Substitutions in a nanobody modelled against a group II intron maturase domain

The target was a bacterial group II intron maturase-specific domain-containing protein.

Target sequence: MRDWKLQLKAEKDLTDLSNMFNSKIIGWINFYGKFYKSEMYSTLRHINKALIMWARKKYKRLARHKKRAEYFLGRIAKQNPKLFKHWELGIKPTAE

Starting nanobody, numbered sequentially like the target: EVQLVESGGGLVQAGGSLRLSCVASGIGASTDFMAWYRQPPGNERDWVATILPGFTHYADSVKGRFTVSRDNAKNTLYLQMNSLEPEDTATYYCWDLIKGIWGQGTLVTVSS

Computed backbone of the complex, before any changes:
Amino acid sequence: MRDWKLQLKAEKDLTDLSNMFNSKIIGWINFYGKFYKSEMYSTLRHINKALIMWARKKYKRLARHKKRAEYFLGRIAKQNPKLFKHWELGIKPTAE
Amino acid sequence: EVQLVESGGGLVQAGGSLRLSCVASGIGASTDFMAWYRQPPGNERDWVATILPGFTHYADSVKGRFTVSRDNAKNTLYLQMNSLEPEDTATYYCWDLIKGIWGQGTLVTVSS
Repeated sequence: MRDWKLQLKAEKDLTDLSNMFNSKIIGWINFYGKFYKSEMYSTLRHINKALIMWARKKYKRLARHKKRAEYFLGRIAKQNPKLFKHWELGIKPTAE
Repeated sequence: EVQLVESGGGLVQAGGSLRLSCVASGIGASTDFMAWYRQPPGNERDWVATILPGFTHYADSVKGRFTVSRDNAKNTLYLQMNSLEPEDTATYYCWDLIKGIWGQGTLVTVSS
């Protein structure tokens, strides 16, 4: 998870982050999904937490309220669940 | 306090084009984080397009035909609709993605 902080810079947009991380997310699903499902879900939820913090750094309107940033990403995930692989699995930020 | 008002709907022949507008007004009005949805007659609202700073995405059914844009100085969101099909017939709504506020809608009818 330390690598997420170094790569989740505010100049990246959601397309950039999708392209950067989907292969890693697929790898984590493959590594954990056969034998360690609870660890897989925990890791994938941490990805959502990191995305929330990224959104708060990138967008001034989200910076001061963690729930607003979470709802924003949850709304995007409802619109396009294919943007991140773990969203297709239903592991998404809350939309409300 | 924030109000969204859509306009530009009407009757158009299949293959035609139409541009919708959504004006945001009131204290705190912004067009930074916006979406278009549509509601076909007798159906639920379907997502159409979203525009954020540095990110725009579209429903598969409208990619390549619809373009969302905005003029922040006028607090106005646009939806350019080209190559319209009868299946695009719906009431079109703009939506503030942060405040969760809907406009009142504008009707688009595409005739064959």

All structures and binding effects described here were predicted by computation, and none was measured.

The first step tried I98F in CDR3; binding to the target dropped sharply, per the model. The binder's Ile98 had rested against target Arg61, Arg68 and Phe72, with a backbone hydrogen bond to Arg75. The variant could not be placed reliably, perhaps because a rigid ring was too bulky for that space. The starting design remained the reference.

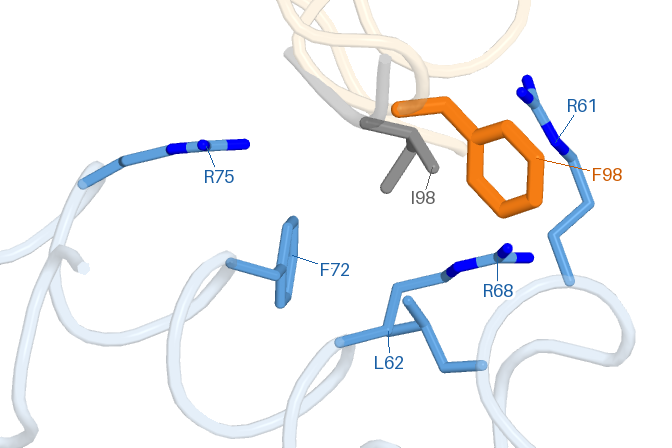
I98F overlaid on the earlier pose near target Arg61, Arg68 and Phe72, with the old side chain gray, the new one orange and target residues blue. Only one of the repeated predictions is pictured each time, with dashes for its possible hydrogen bonds; the text goes by what most predictions agree on, which may be fewer bonds.

T50K, in CDR2, was predicted to be strongly unfavorable and was discarded. The binder's Thr50 had hydrogen-bonded to target Gln79, whereas the variant had no dependable pose. A long, charged lysine probably could not reproduce this short-range polar contact.

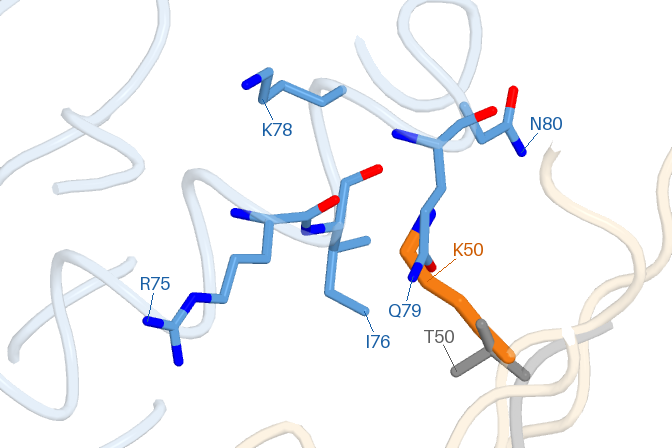
T50K overlaid on the earlier pose near target Ile76, Gln79 and Asn80.

The H57R variant showed better predicted binding and became the reference. In CDR2, His57 had hydrogen-bonded to target Gln79 and Asn80. Arginine gave up those bonds but still lay against Asn80 and bonded to target Thr15, presumably through its longer reach. The binder's Phe55 also gained contact with target Ile76, although its Pro53 and Ile98 lost some packing.

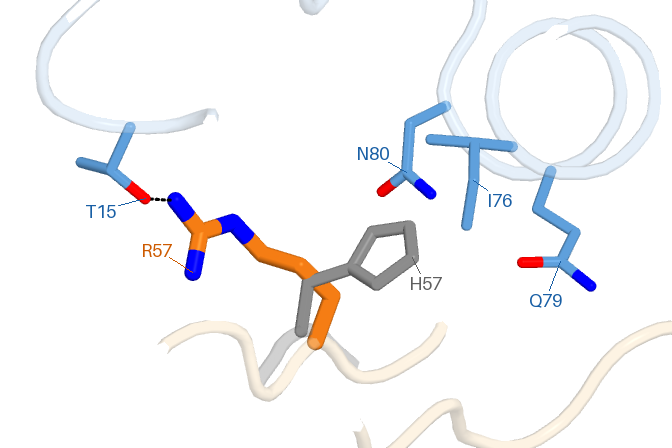
H57R with target Thr15, Gln79 and Asn80.

Made together, L52F in CDR2 and W95M in CDR3 greatly strengthened predicted binding, and both joined H57R in the reference. Leu52 had packed against target Phe72, while phenylalanine spanned Tyr59, Phe72 and Ile76. Met95 kept the tryptophan's contact with target Arg75. The binder's Trp47 gained a hydrogen bond to target Gln79, and its Ile98 lost the backbone bond to Arg75. Fuller coverage of the hydrophobic patch was a plausible cause, but neither substitution was tested alone.

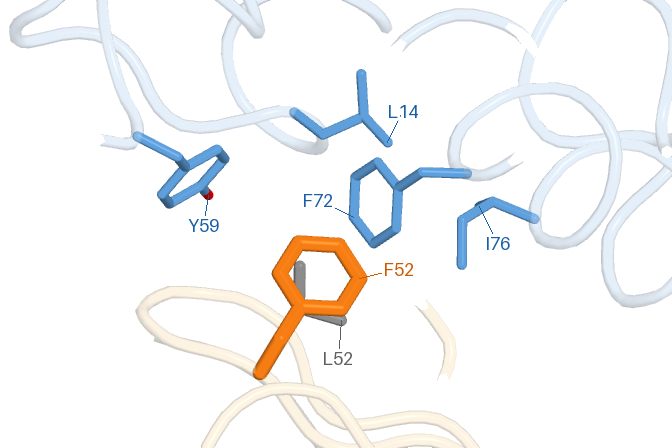
L52F with target Tyr59, Phe72 and Ile76.

The next step tried M95W with I98D in CDR3; modelled binding fell steeply, and the reference stood. The binder's Met95 had lain against target Arg75, and its Ile98 against Arg61, Leu62 and Arg68. No credible pose emerged. Since earlier designs had accommodated Trp95, aspartate was the likelier cause, suggesting that position 98 needed nonpolar packing despite the nearby positive charges.

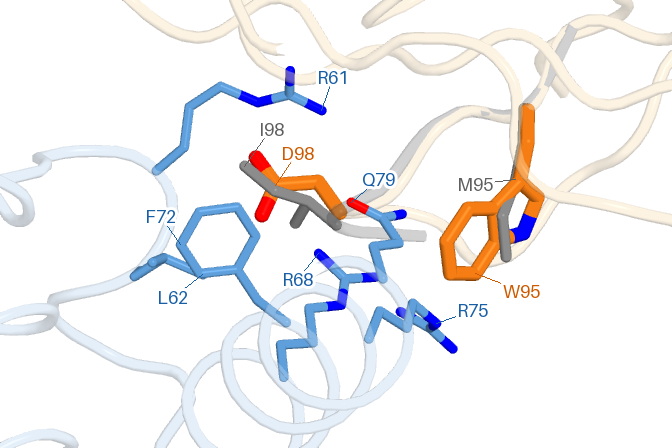
M95W and I98D overlaid on the earlier pose near target Arg61, Leu62, Arg68 and Arg75.

The CDR2 pair G54V and F55I was computed to be highly unfavorable and was dropped. The binder's Gly54 had only grazed target Asp13, while its Phe55 had packed against Leu14, Ile76 and Leu83. The variant's placement was uncertain. Valine may have strained a loop that relied on glycine's flexibility, or isoleucine may have covered the patch poorly.

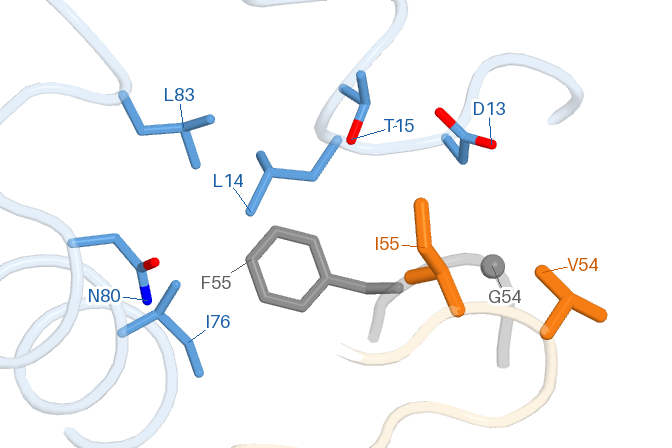
G54V and F55I overlaid on the earlier pose near target Asp13, Leu14, Ile76 and Leu83.

The P53L and F55Y variant showed far poorer predicted binding and was also set aside. The backbone of the binder's Pro53 had hydrogen-bonded to target Tyr59, and no trustworthy pose remained after the changes. Removing proline might have loosened CDR2, and tyrosine might have pushed a hydroxyl into the nonpolar patch under Phe55; the two effects could not be separated.

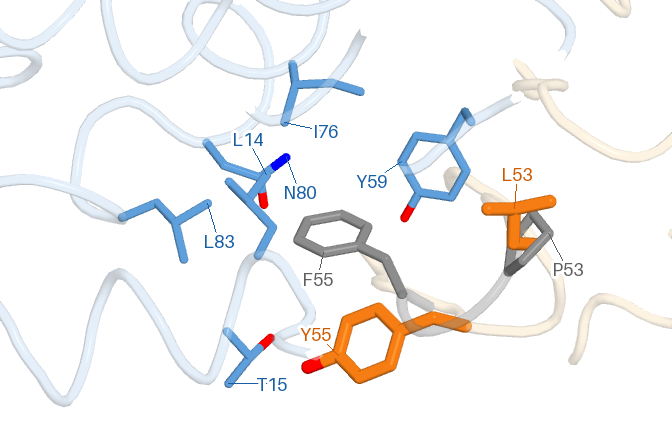
P53L and F55Y overlaid on the earlier pose near target Leu14, Tyr59, Ile76 and Leu83.

In CDR3, D96F with K99E weakened predicted binding, leaving the reference unchanged. Asp96 had formed a salt bridge with target Arg61, and Lys99 had placed a like charge near it. Phe96 now packed against that arginine and Glu99 took over the bridge. However, the binder's Ser30, Asp32 and Phe33 lost their respective hydrogen bond, salt bridge and packing with Arg61. Disruption of this network apparently outweighed the new contacts.

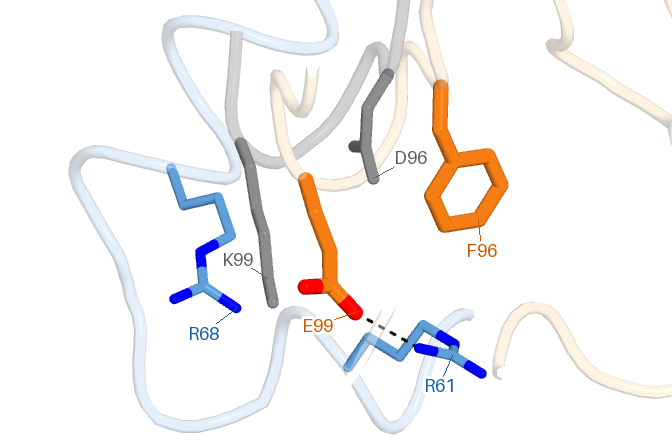
D96F and K99E with target Arg61 and Arg68.

Another step tried I98P; binding declined severely in the model, and the substitution was rejected. The binder's Ile98 had packed against target Arg61, Leu62 and Arg68, but the variant could not be positioned with confidence. Proline offered less reach and probably constrained the CDR3 backbone.

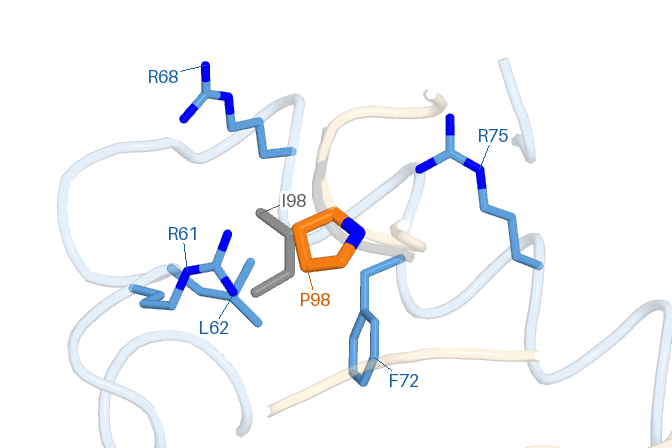
I98P overlaid on the earlier pose near target Arg61, Leu62 and Arg68.

A35T in CDR1 with F55W in CDR2 had essentially no predicted effect, so the reference was retained. Ala35 had scarcely reached target Gln79, whereas threonine hydrogen-bonded to it. Trp55 kept the contacts with target Leu14 and Leu83 but lost Ile76. A gain may have offset a loss, or both changes may have been neutral.

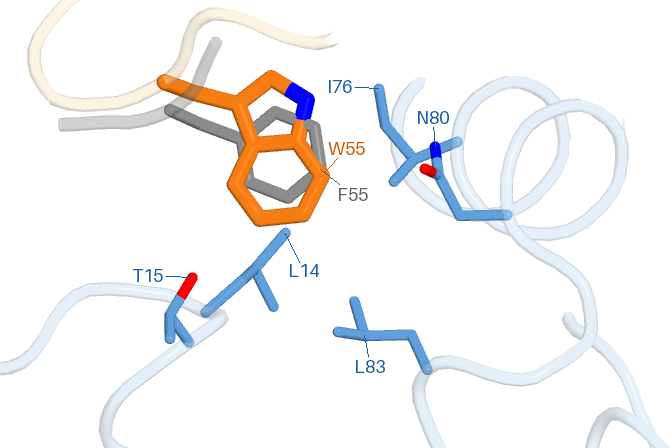
F55W with target Leu14, Ile76 and Leu83.

The F33Y variant showed poorer modelled binding and was not kept. In CDR1, Phe33 had packed against target Tyr59, Arg61 and Phe72. Tyrosine hydrogen-bonded to Tyr59 and reached Leu14 and Ile76, but left Arg61. The binder's Ser30 and Asp32 also lost their bonds to that arginine, and its Tyr37 lost the bond to target Gln79. Accommodating the hydroxyl seemed to shift the binder, at a cost that new contacts did not repay.

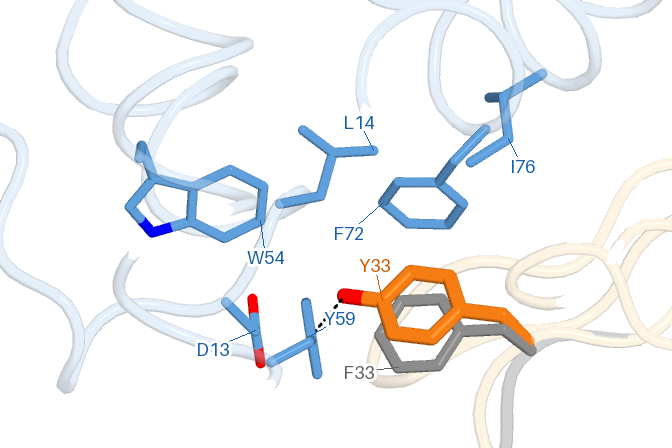
F33Y near target Leu14, Tyr59, Phe72 and Ile76, with the old binder overlaid on the new pose.

Within CDR2, F52L with F55I greatly weakened predicted binding, and both phenylalanines were retained. Leu52 kept target Phe72 and Ile76 but lost Tyr59, while Ile55 touched Asp13 and Leu14 and lost Ile76 and Leu83. The binder's Trp47, Pro53 and Arg57 also lost hydrogen bonds. The smaller side chains probably underfilled the hydrophobic surface, though their separate contributions were unknown.

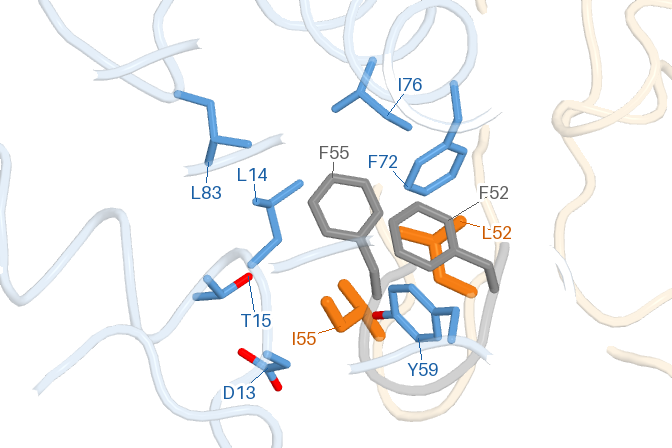
F52L and F55I with target Leu14, Tyr59, Phe72, Ile76 and Leu83.

The following step tried R57D; computed binding dropped markedly, and arginine stayed. The binder's Arg57 had hydrogen-bonded to target Thr15, whereas aspartate paired with Lys49, outside the original site. Binder Phe55 lost target Ile76, and binder Asp96 lost its bridge to target Arg61. The new ion pair therefore appeared to reflect a displaced binder.

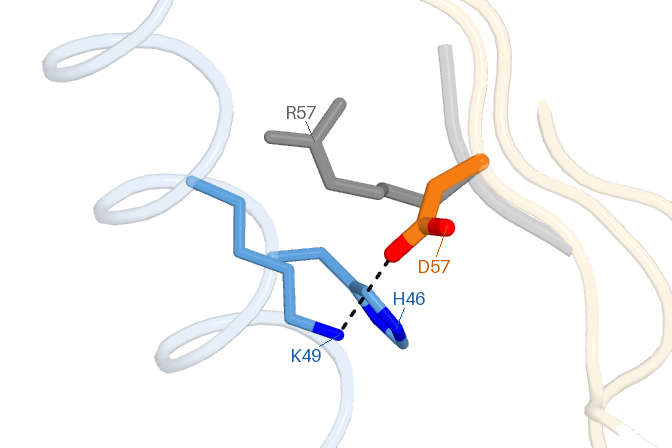
R57D near target His46 and Lys49, with the old binder overlaid on the new pose.

M95D with D96S was predicted to be very unfavorable and was not adopted. These CDR3 changes replaced the methionine lying against target Arg75 and the aspartate bridging to Arg61, and left no reliable pose. Moving the negative charge by one position apparently could not make up for the packing and the established salt bridge, although either change might have dominated.

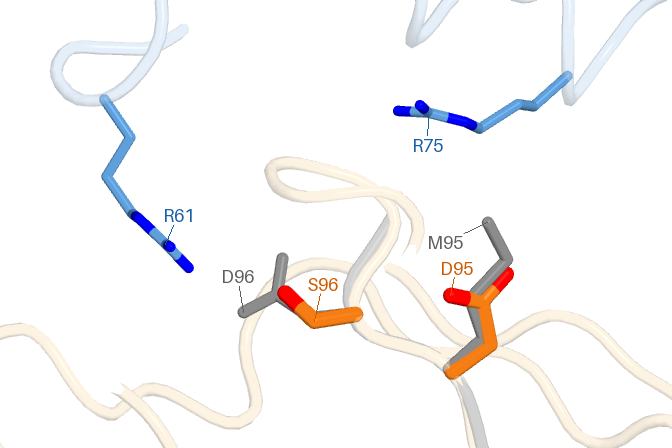
M95D and D96S overlaid on the earlier pose near target Arg61 and Arg75.

The T50L and F52M variant showed much poorer predicted binding and did not replace the reference. The binder's Thr50 had hydrogen-bonded to target Gln79, while leucine, unable to do so, merely brushed Ile76 and Asn80. Met52 kept target Phe72 and Ile76 but traded Tyr59 for Leu14, and the binder's Pro53 lost its backbone bond to Tyr59. Losing either the hydroxyl or the ring could have contributed.

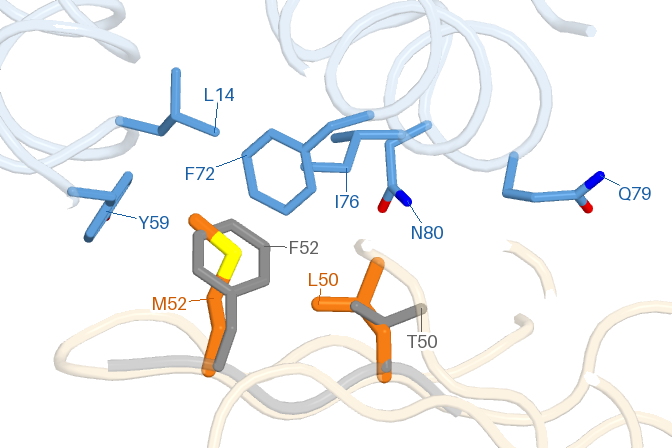
T50L and F52M with target Tyr59, Phe72, Ile76 and Gln79.

In CDR1, D32F weakened modelled binding and was discarded. Asp32 had formed a salt bridge with target Arg61, whereas phenylalanine made no persistent contact. The binder's Phe33 and Asp96 lost their interactions with Arg61 too, suggesting that Asp32 helped hold the arginine in place for its other partners.

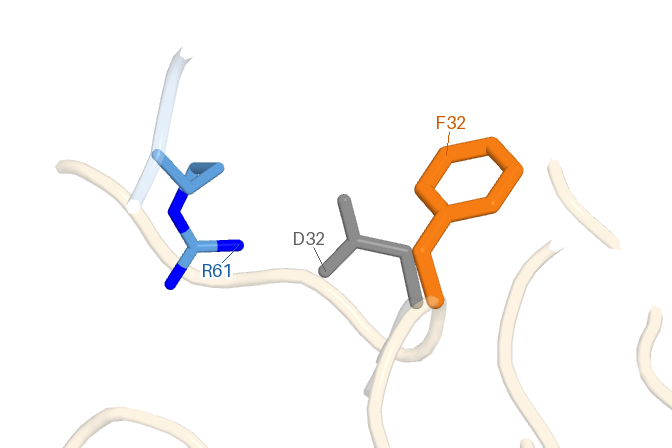
D32F with target Arg61.

A further step tried L97F in CDR3; binding fell sharply, according to the model, and leucine was kept. The binder's Leu97 had packed against target Phe72 and Arg75, with a backbone hydrogen bond to the latter. The variant had no convincing pose, possibly because the ring crowded the target helix.

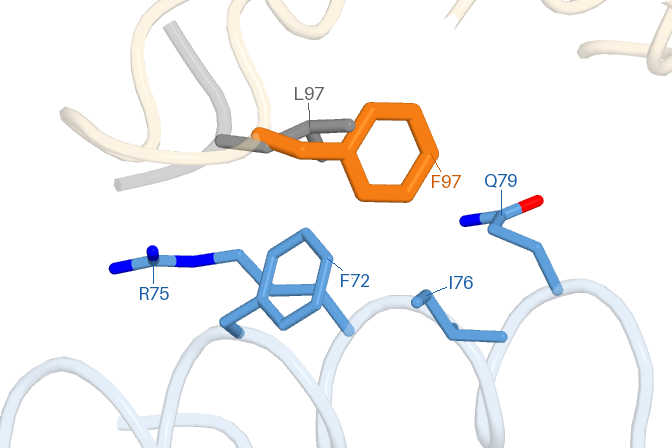
L97F with target Phe72, Arg75 and Ile76.

The best design overall carried H57R, L52F and W95M, and was predicted to bind far better than the start, with a confidently modelled interface.

Final sequence: EVQLVESGGGLVQAGGSLRLSCVASGIGASTDFMAWYRQPPGNERDWVATIFPGFTRYADSVKGRFTVSRDNAKNTLYLQMNSLEPEDTATYYCMDLIKGIWGQGTLVTVSS

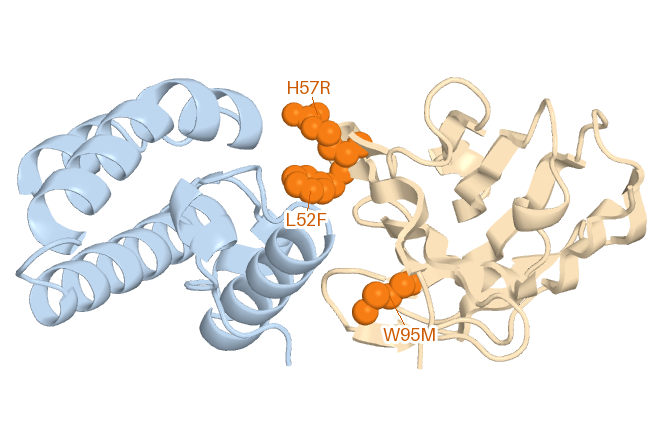
The final complex, with the target pale blue, the binder pale orange and side chains differing from the start as orange spheres.

Taken together, the predictions favored aromatic coverage of the target's hydrophobic surface: binder Phe33 and Phe52 around target Tyr59 and Phe72, and binder Phe55 over target Leu14, Ile76 and Leu83, where tryptophan was tolerated alongside A35T. In CDR3 they favored nonpolar, aliphatic side chains, with Met95 and Leu97 against target Arg75 and Ile98 against target Arg61, Leu62 and Arg68. Among polar contacts, they favored binder Ser30, Asp32 and Asp96 around target Arg61, binder Tyr37, Trp47 and Thr50 bonding to target Gln79, and a long Arg57 reaching target Thr15. They argued against rings at binder positions 97 and 98, a hydroxyl on Phe33, smaller side chains at 52 and 55, and acidic replacements at 57, 95 or 98, although several of these were tested only in pairs. New bonds brought no predicted benefit when they came at the expense of the network around target Arg61.